The target is a pyridoxamine 5'-phosphate oxidase N-terminal domain-containing protein from Actinomycetes.

Target sequence: MGTDNHAHARQLLDANRYVTIATADEQGSPWATPVWFAPDGLDRILWLSWPGSRHSQLIASRPEIALTVFDSTVVPGNAAALYATARAALCPDDLLDHNLSVLNERSVAQGLPAFTAAQVSPPARLRLYAADLVDVWVLDQDADVDQRAVVPR

Starting minibinder sequence: SNYLEELKKYAKESEELIKKLEKIAEKMGNDPELQKELEEAIEEAKEVKEAGEEIIKEMEENPEVIESSEEVKEMFKEAKRAVGLLILLIFAVQ

In silico complex, binder last:
């Protein structure tokens, strides 16, 4: 049961280039932002952003986010999606080397350049962000009604 | 193969993405170092686009004098890389 959902979640993360993150302000007003991402297993999602962007400012004030990954090009009967709740933040200094290595593996595999630590640290203006996943689900393709199946960690 | 058409596609996509990133960079006066980083990325992307356009022109003007498959493949790889990086940056700064 859970092994199939784990593999399905991994397939969604491997096959898709963008994650949509849902942020909110202190009043609960939502903001949705697609970002290019790299997954680290089912533990976290990594991306690059300018800290001055709205989603980055919202994360700095309220780190609890939701996210979704799906392929919008499939016909409705074949829809598949990953959903998660997460806590997002700037990558801590002691995790930068590891997380940057994970991001660069995805970047190079997709034909993009590798990023150096200098390019994502002061005085450079982009930063590495990490969202530590809390709960993960995939769309249950066998259910008669729209429901989410739990993805074991 | 359709390398000529694919290079034309990437050149057109690059042009559109460069214009978008230029407009974003113009609005970054409140962070002049970000503005400078974006302008440098834009300049690099323009160089790749121009190199691709030169290969396109040579292929159209001299069909018998075809660039080696390795040179065209490398230009195609660089064009894909430039388009991908432009898209990444556009999302990263908004």
């Amino acid at each position: 049961m859970g092994t199939d959902n784990h593999a399905h979640a991994r397939q969604l993360l491997d096959a898709n280039r963008y994650v949509t993150i849902a942020t909110a302000d202190e009043q609960g007003s939502p903001w949705a932002t697609p970002v290019w991402f790299a997954p680290d297993g089912l533990d976290r999602i990594l991306w690059l952003s300018w800290p001055g962007s709205r989603h980055s400012q919202l994360i700095a004030s309220r780190p609890e986010i939701a996210l979704t990954v799906f392929d919008s090009t499939v016909v409705p009967g074949n829809a598949a999606a990953l959903y998660a709740t997460a806590r997002a933040a700037l990558c801590p200094d002691d995790l930068l080397d590891h997380n940057l290595s994970v991001l660069n593996e995805r970047s190079v595999a997709q034909g993009l350049p590798a990023f150096t630590a200098a390019q994502v640290s002061p005085p450079a203006r982009l930063r590495l962000y990490a969202a530590d996943l809390v709960d993960v689900w995939v769309l249950d393709q066998d259910a008669d009604v729209d429901q989410r199946a739990v993805v074991p960690r | 193969s359709n390398y000529l058409e694919e290079l034309k596609k990437y050149a057109k996509e690059s042009e559109e993405l460069i214009k978008k990133l230029e407009k974003i960079a113009e609005k970054m006066g409140n962070d002049p170092e970000l503005q400078k980083e974006l302008e440098e990325a834009i300049e690099e992307a323009k160089e790749v686009k121009e190199a691709g356009e030169e290969i396109i022109k040579e292929m159209e003007e001299n069909p018998e004098v075809i660039e080696s498959s390795e040179e065209v493949k490398e230009m195609f790889k660089e064009a894909k890389r430039a388009v991908g990086l432009l898209i990444l940056l556009i999302f990263a700064v908004q």

Every structure and outcome here is a computed prediction, without experimental confirmation.

Step 1 mutates the binder's glutamate 33 to aspartate, leucine 34 to aspartate and alanine 92 to leucine: a probable large impairment against the starting design, which remains the reference. In the reference, Glu33 and Leu34 lie against target Arg125, and Leu34 also meets Trp50, whose backbone hydrogen-bonds to that of binder Ala92. The variant cannot be reliably placed on the target. Burying a charge at 34 or crowding the backbone at 92 could be responsible.

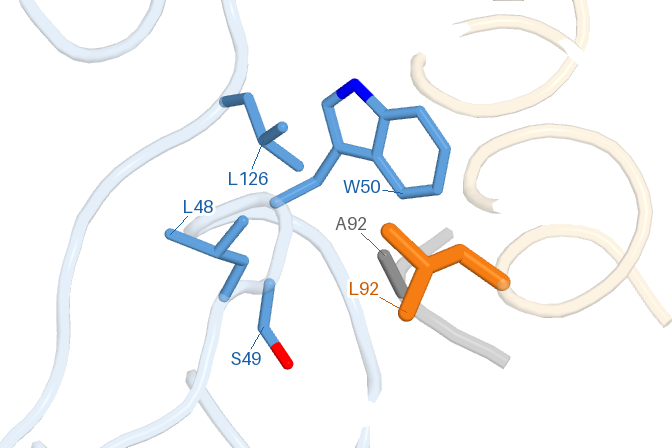
Alanine 92 to leucine, with the old side chain gray, the new one orange and target Leu48, Ser49, Trp50 and Leu126 blue. In every panel, a dashed line is a polar contact in that particular model; the description keeps to bonds found in a majority of the models.

Step 2 changes methionine 28 to isoleucine, isoleucine 87 to threonine and glutamine 94 to threonine: a better binder, by prediction. Position 28 gives up its contact with target Trp50, Thr87 stays against target Tyr18, and position 94 only grazes the target before and after. These contacts do not explain the gain. All three mutations enter the reference.

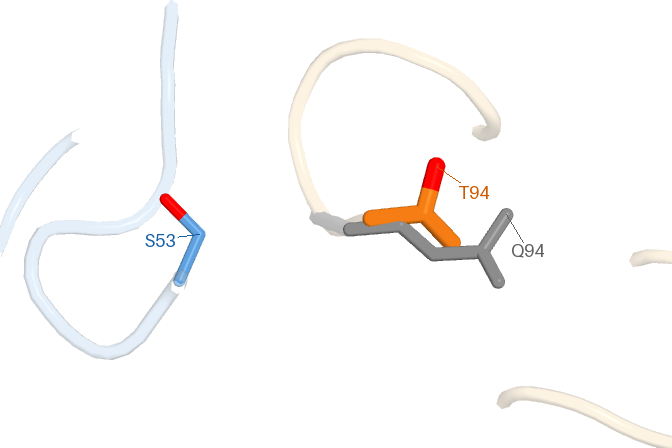
Glutamine 94 to threonine, beside target Ser53.

In step 3, the combination of leucine 89 to tyrosine, phenylalanine 91 to leucine and alanine 92 to glutamine is predicted to be strongly affinity-reducing, and is dropped. The reference's Phe91 rests on target Tyr18 and Pro34, ring-shaped partners that suit an aromatic side chain, while Leu89 only brushes target Leu126. No dependable complex emerges for the variant, perhaps because it loses that ring or adds bulk at 92.

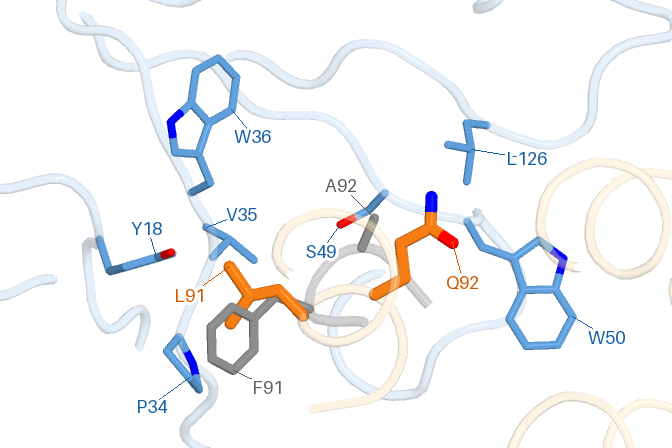
Alanine 92 to glutamine and phenylalanine 91 to leucine, overlaid on the reference pose near target Tyr18, Pro34 and Trp50.

If the binder takes on glutamate 37 to tryptophan, leucine 88 to alanine and leucine 89 to tryptophan in step 4, its predicted engagement is severely impaired, so the reference stands. Binder Leu88 normally nestles against target Trp36 and Phe115, and Glu37 hydrogen-bonds to the backbone of target Arg125. The variant's position is uncertain, but alanine could leave a hydrophobic gap, and the tryptophans may be hard to accommodate.

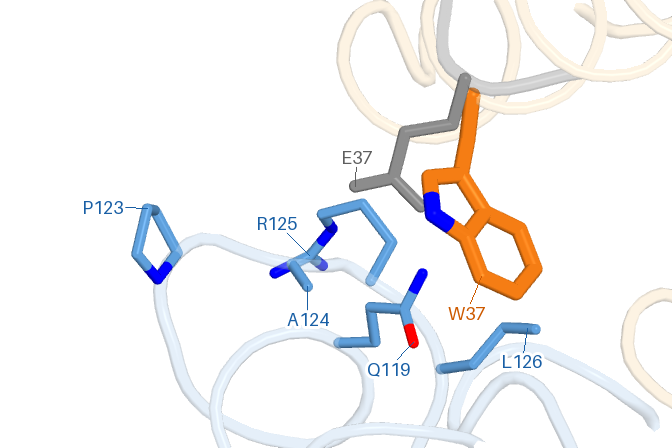
Glutamate 37 to tryptophan, overlaid on the reference pose near target Gln119, Ala124 and Arg125.

Step 5 swaps leucine 34 to asparagine, glutamate 37 to leucine and valine 93 to phenylalanine, which is expected to leave a stronger binder. This becomes the reference, and it sits differently on the target. Positions 34 and 93 both leave target Trp50: Asn34 hydrogen-bonds to the target backbone at Gln119, Arg125 and Leu126, and Phe93 lies against Arg125 and Leu126. Leu37 trades glutamate's hydrogen bond for contact with target Phe115 and Gln119.

The shift reaches unmutated residues too. Binder Ile28 now meets target Arg125, while binder Asp31 loses Trp50 and its salt bridge to Arg125, instead touching Ala124 and bonding to the Arg125 backbone. An amide both donates and accepts hydrogen bonds, so asparagine plausibly suits this target loop, although no mutation can be credited alone.

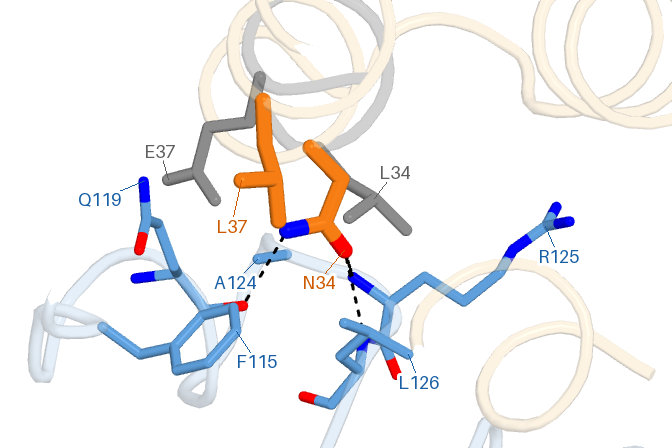
Leucine 34 to asparagine and glutamate 37 to leucine, with the old binder overlaid on the new pose near target Phe115, Gln119 and Arg125.

Step 6 mutates leucine 37 to arginine, threonine 87 to methionine and phenylalanine 93 to isoleucine: a probable major impairment, so none is kept. The variant finds no convincing placement. Arginine would bring a charge toward target Phe115, and isoleucine may cover target Arg125 and Leu126 less well than a flat ring does.

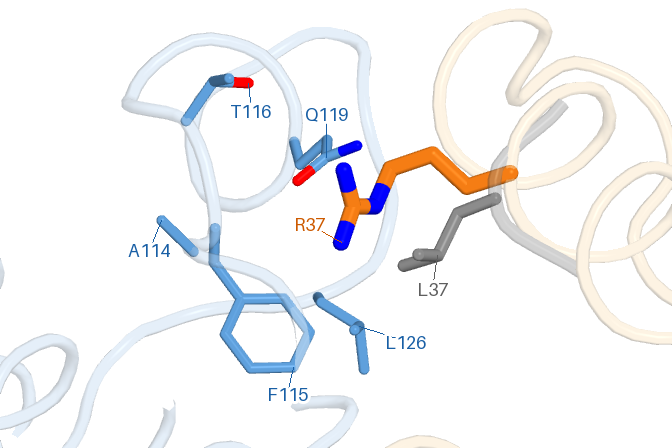
Leucine 37 to arginine, overlaid on the reference pose near target Phe115, Gln119 and Leu126.

Step 7 changes lysine 20 to glutamine, glutamate 70 to proline and glutamate 78 to lysine: essentially no change in predicted binding, and the reference stays. None of these positions holds a steady contact with the target before or after, which probably explains why even a charge reversal is tolerated.

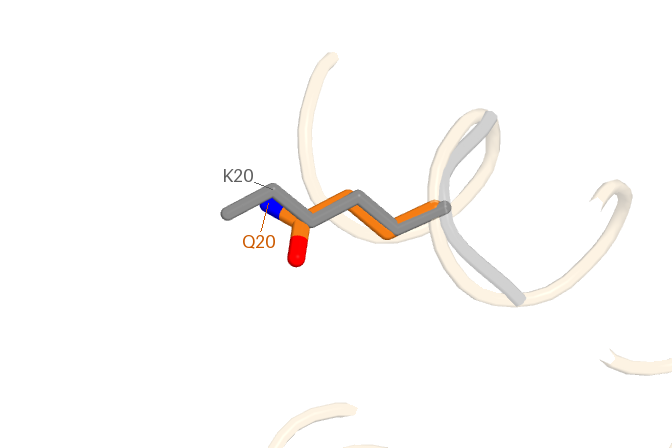
Lysine 20 to glutamine, with no target residue near enough to draw.

In step 8, combining aspartate 31 to tryptophan, leucine 85 to aspartate and leucine 88 to methionine is computed to reduce affinity greatly, and the variant is discarded. It yields no trustworthy complex, so the clues come from the reference. Aspartate would put a charge where binder Leu85 covers the nonpolar ring of target Pro113, and tryptophan could disrupt the hydrogen bond from position 31 to the target's Arg125 backbone.

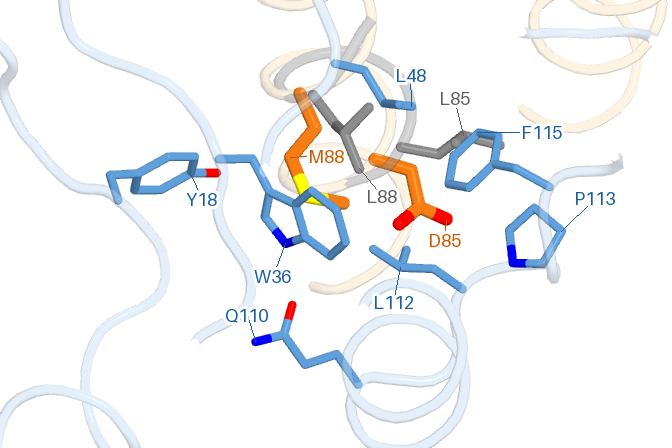
Leucine 88 to methionine and leucine 85 to aspartate, overlaid on the reference pose near target Trp36, Pro113 and Phe115.

When the binder takes on isoleucine 28 to lysine, asparagine 34 to leucine and arginine 81 to methionine in step 9, its modelled engagement is badly impaired, and the reference holds. Ile28 and Arg81 ordinarily touch target Arg125 and Gly111, respectively, but the variant's contacts cannot be assigned. Leucine serves at 34 in the starting arrangement, yet its side chain cannot make the hydrogen bonds on which the shifted arrangement may depend.

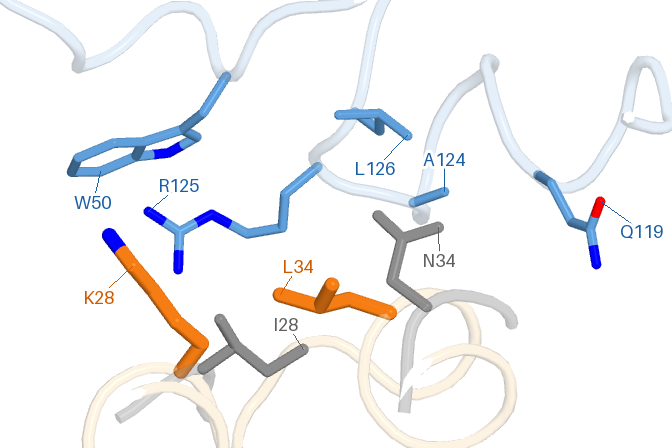
Asparagine 34 to leucine and isoleucine 28 to lysine, with target Trp50, Gln119 and Arg125.

Step 10 swaps asparagine 34 to leucine, threonine 87 to alanine and phenylalanine 93 to isoleucine, which is expected to leave a far weaker binder, and is not adopted. Again no reliable complex results. This adds suspicion to the loss of Asn34, but the smaller side chains facing target Tyr18 from 87, and target Arg125 and Leu126 from 93, could also contribute.

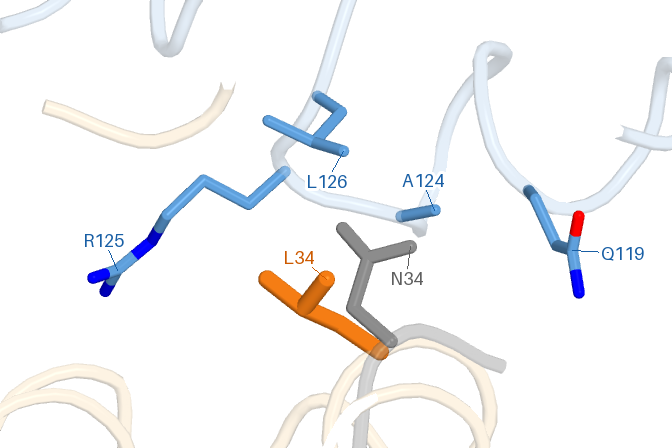
Asparagine 34 to leucine, overlaid on the reference pose near target Gln119, Arg125 and Leu126.

For step 11, with arginine 81 to histidine, leucine 88 to isoleucine and threonine 94 to isoleucine, predicted affinity declines, and the reference is retained. His81 still meets target Gly111, and position 94 remains peripheral. Ile88 keeps target Trp36 and Phe115 and adds Leu112. Elsewhere, however, binder Glu33, Thr87 and Phe91 lose target Gln119, Tyr18 and Val35, respectively. Isoleucine branches closer to the backbone than leucine and may alter how the helix sits.

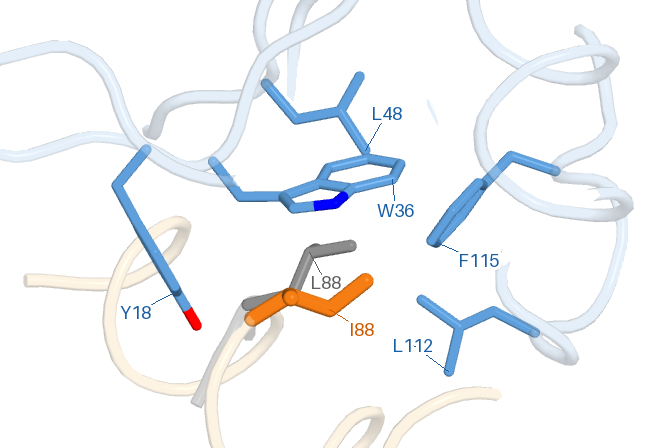
Leucine 88 to isoleucine, among target Trp36, Leu112 and Phe115.

Step 12 mutates arginine 81 to lysine, leucine 88 to alanine and alanine 92 to leucine: a probable severe impairment, leaving the reference unchanged. The variant has no well-defined seat on the target. Binder Ala92 normally fits against target Leu48 while bonding to the Trp50 backbone, so leucine may crowd that spot without filling the space vacated at 88.

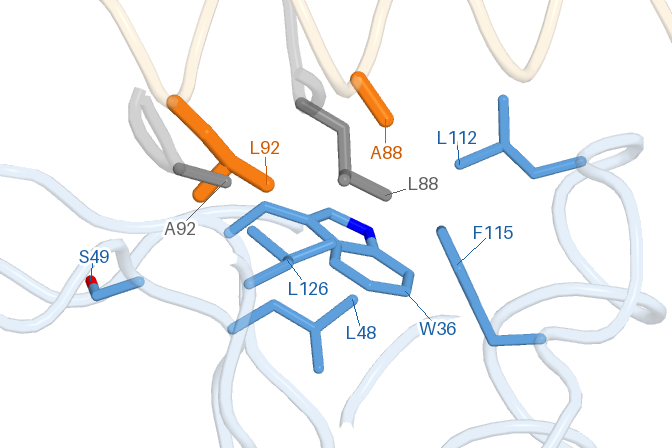
Alanine 92 to leucine and leucine 88 to alanine, with target Trp36, Leu48 and Phe115.

Step 13 changes lysine 27 to proline, glutamate 33 to tyrosine and leucine 85 to phenylalanine: a worse binder in the prediction, and it is set aside. Tyr33 keeps target Ala118 but exchanges Gln119 for Pro123, and binder Leu37 also loses Gln119. Phe85 spreads from target Pro113 onto Leu112 and Phe115, showing that wider contact need not mean a better design. Losing Gln119 may outweigh it, or Pro27 may strain the binder's first helix.

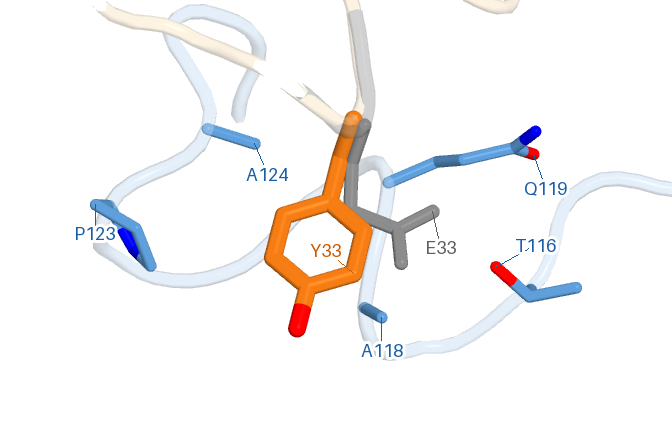
Glutamate 33 to tyrosine, near target Ala118, Gln119 and Pro123.

In step 14, the combination of leucine 37 to glutamate, alanine 92 to serine and phenylalanine 93 to threonine is modelled as sharply affinity-reducing, and is not carried forward. No credible placement is found. All three mutations put polar groups where nonpolar side chains meet target Phe115, Leu48 and Leu126, so lost hydrophobic contact is a reasonable inference.

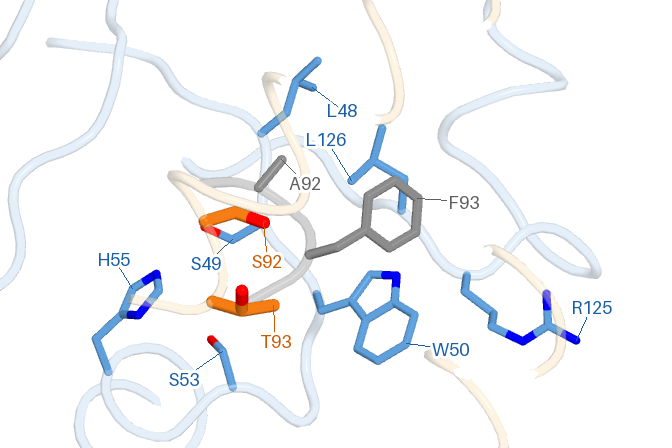
Alanine 92 to serine and phenylalanine 93 to threonine, near target Leu48, Trp50, Arg125 and Leu126.

If the binder takes on aspartate 31 to leucine, asparagine 34 to glutamine and leucine 85 to methionine in step 15, its engagement is expected to be greatly impaired, and the reference stays. Gln34 preserves asparagine's hydrogen bonds, and Met85 reaches target Leu112 and Phe115 as well as Pro113. Leu31, however, loses the bond to the target's Arg125 backbone and only skims the loop. That loss or glutamine's extra length may matter, though the contacts hardly explain so large a drop.

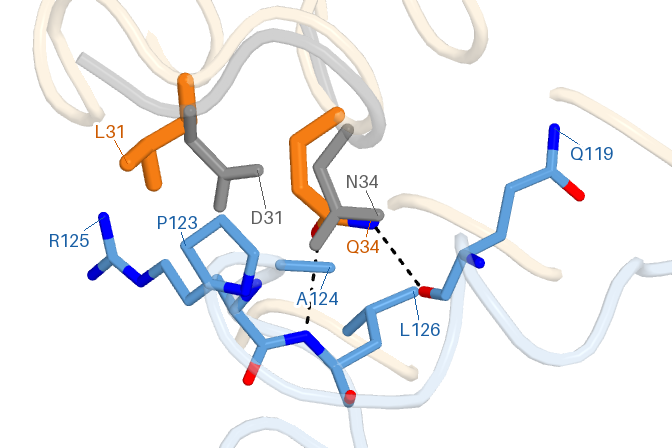
Asparagine 34 to glutamine and aspartate 31 to leucine, beside target Gln119, Ala124, Arg125 and Leu126.

The best design overall is the reference from step 5, carrying Ile28, Asn34, Leu37, Thr87, Phe93 and Thr94. It is predicted to be far better than the start, with a confidently modelled interface.

Final sequence: SNYLEELKKYAKESEELIKKLEKIAEKIGNDPENQKLLEEAIEEAKEVKEAGEEIIKEMEENPEVIESSEEVKEMFKEAKRAVGLLTLLIFAFT

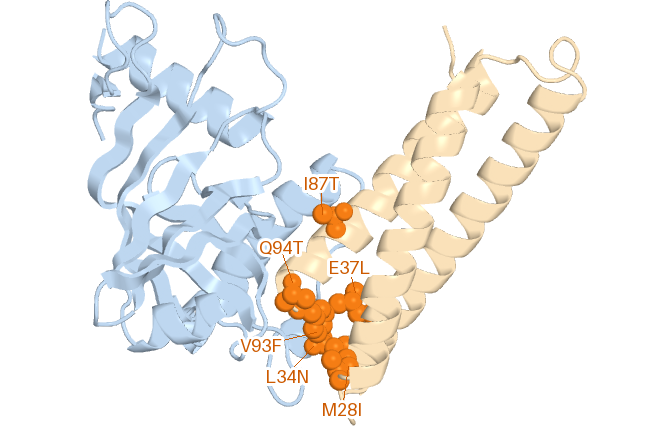
The whole final complex, with the target pale blue, the binder pale orange and side chains that differ from the start as orange spheres.

The predictions favor a binder whose third helix presents a closely fitted, mostly hydrophobic face: Leu85 on target Pro113, Thr87 on Tyr18, Leu88 on Trp36 and Phe115, Phe91 on Tyr18, Pro34 and Val35, and Phe93 on Arg125 and Leu126. Binder position 92 appears best kept as alanine, small enough to let its backbone approach target Trp50. The target's backbone around Arg125 seems to want short polar partners, the binder's Asp31 and Asn34, with Leu37 covering target Phe115 nearby.

Because mutations come in groups, each preference remains an inference. Taken together, the predictions argue against enlarging 92, reshaping 88, removing the rings at 91 and 93, charging 85, or replacing the hydrogen-bonding side chains at 31 and 34.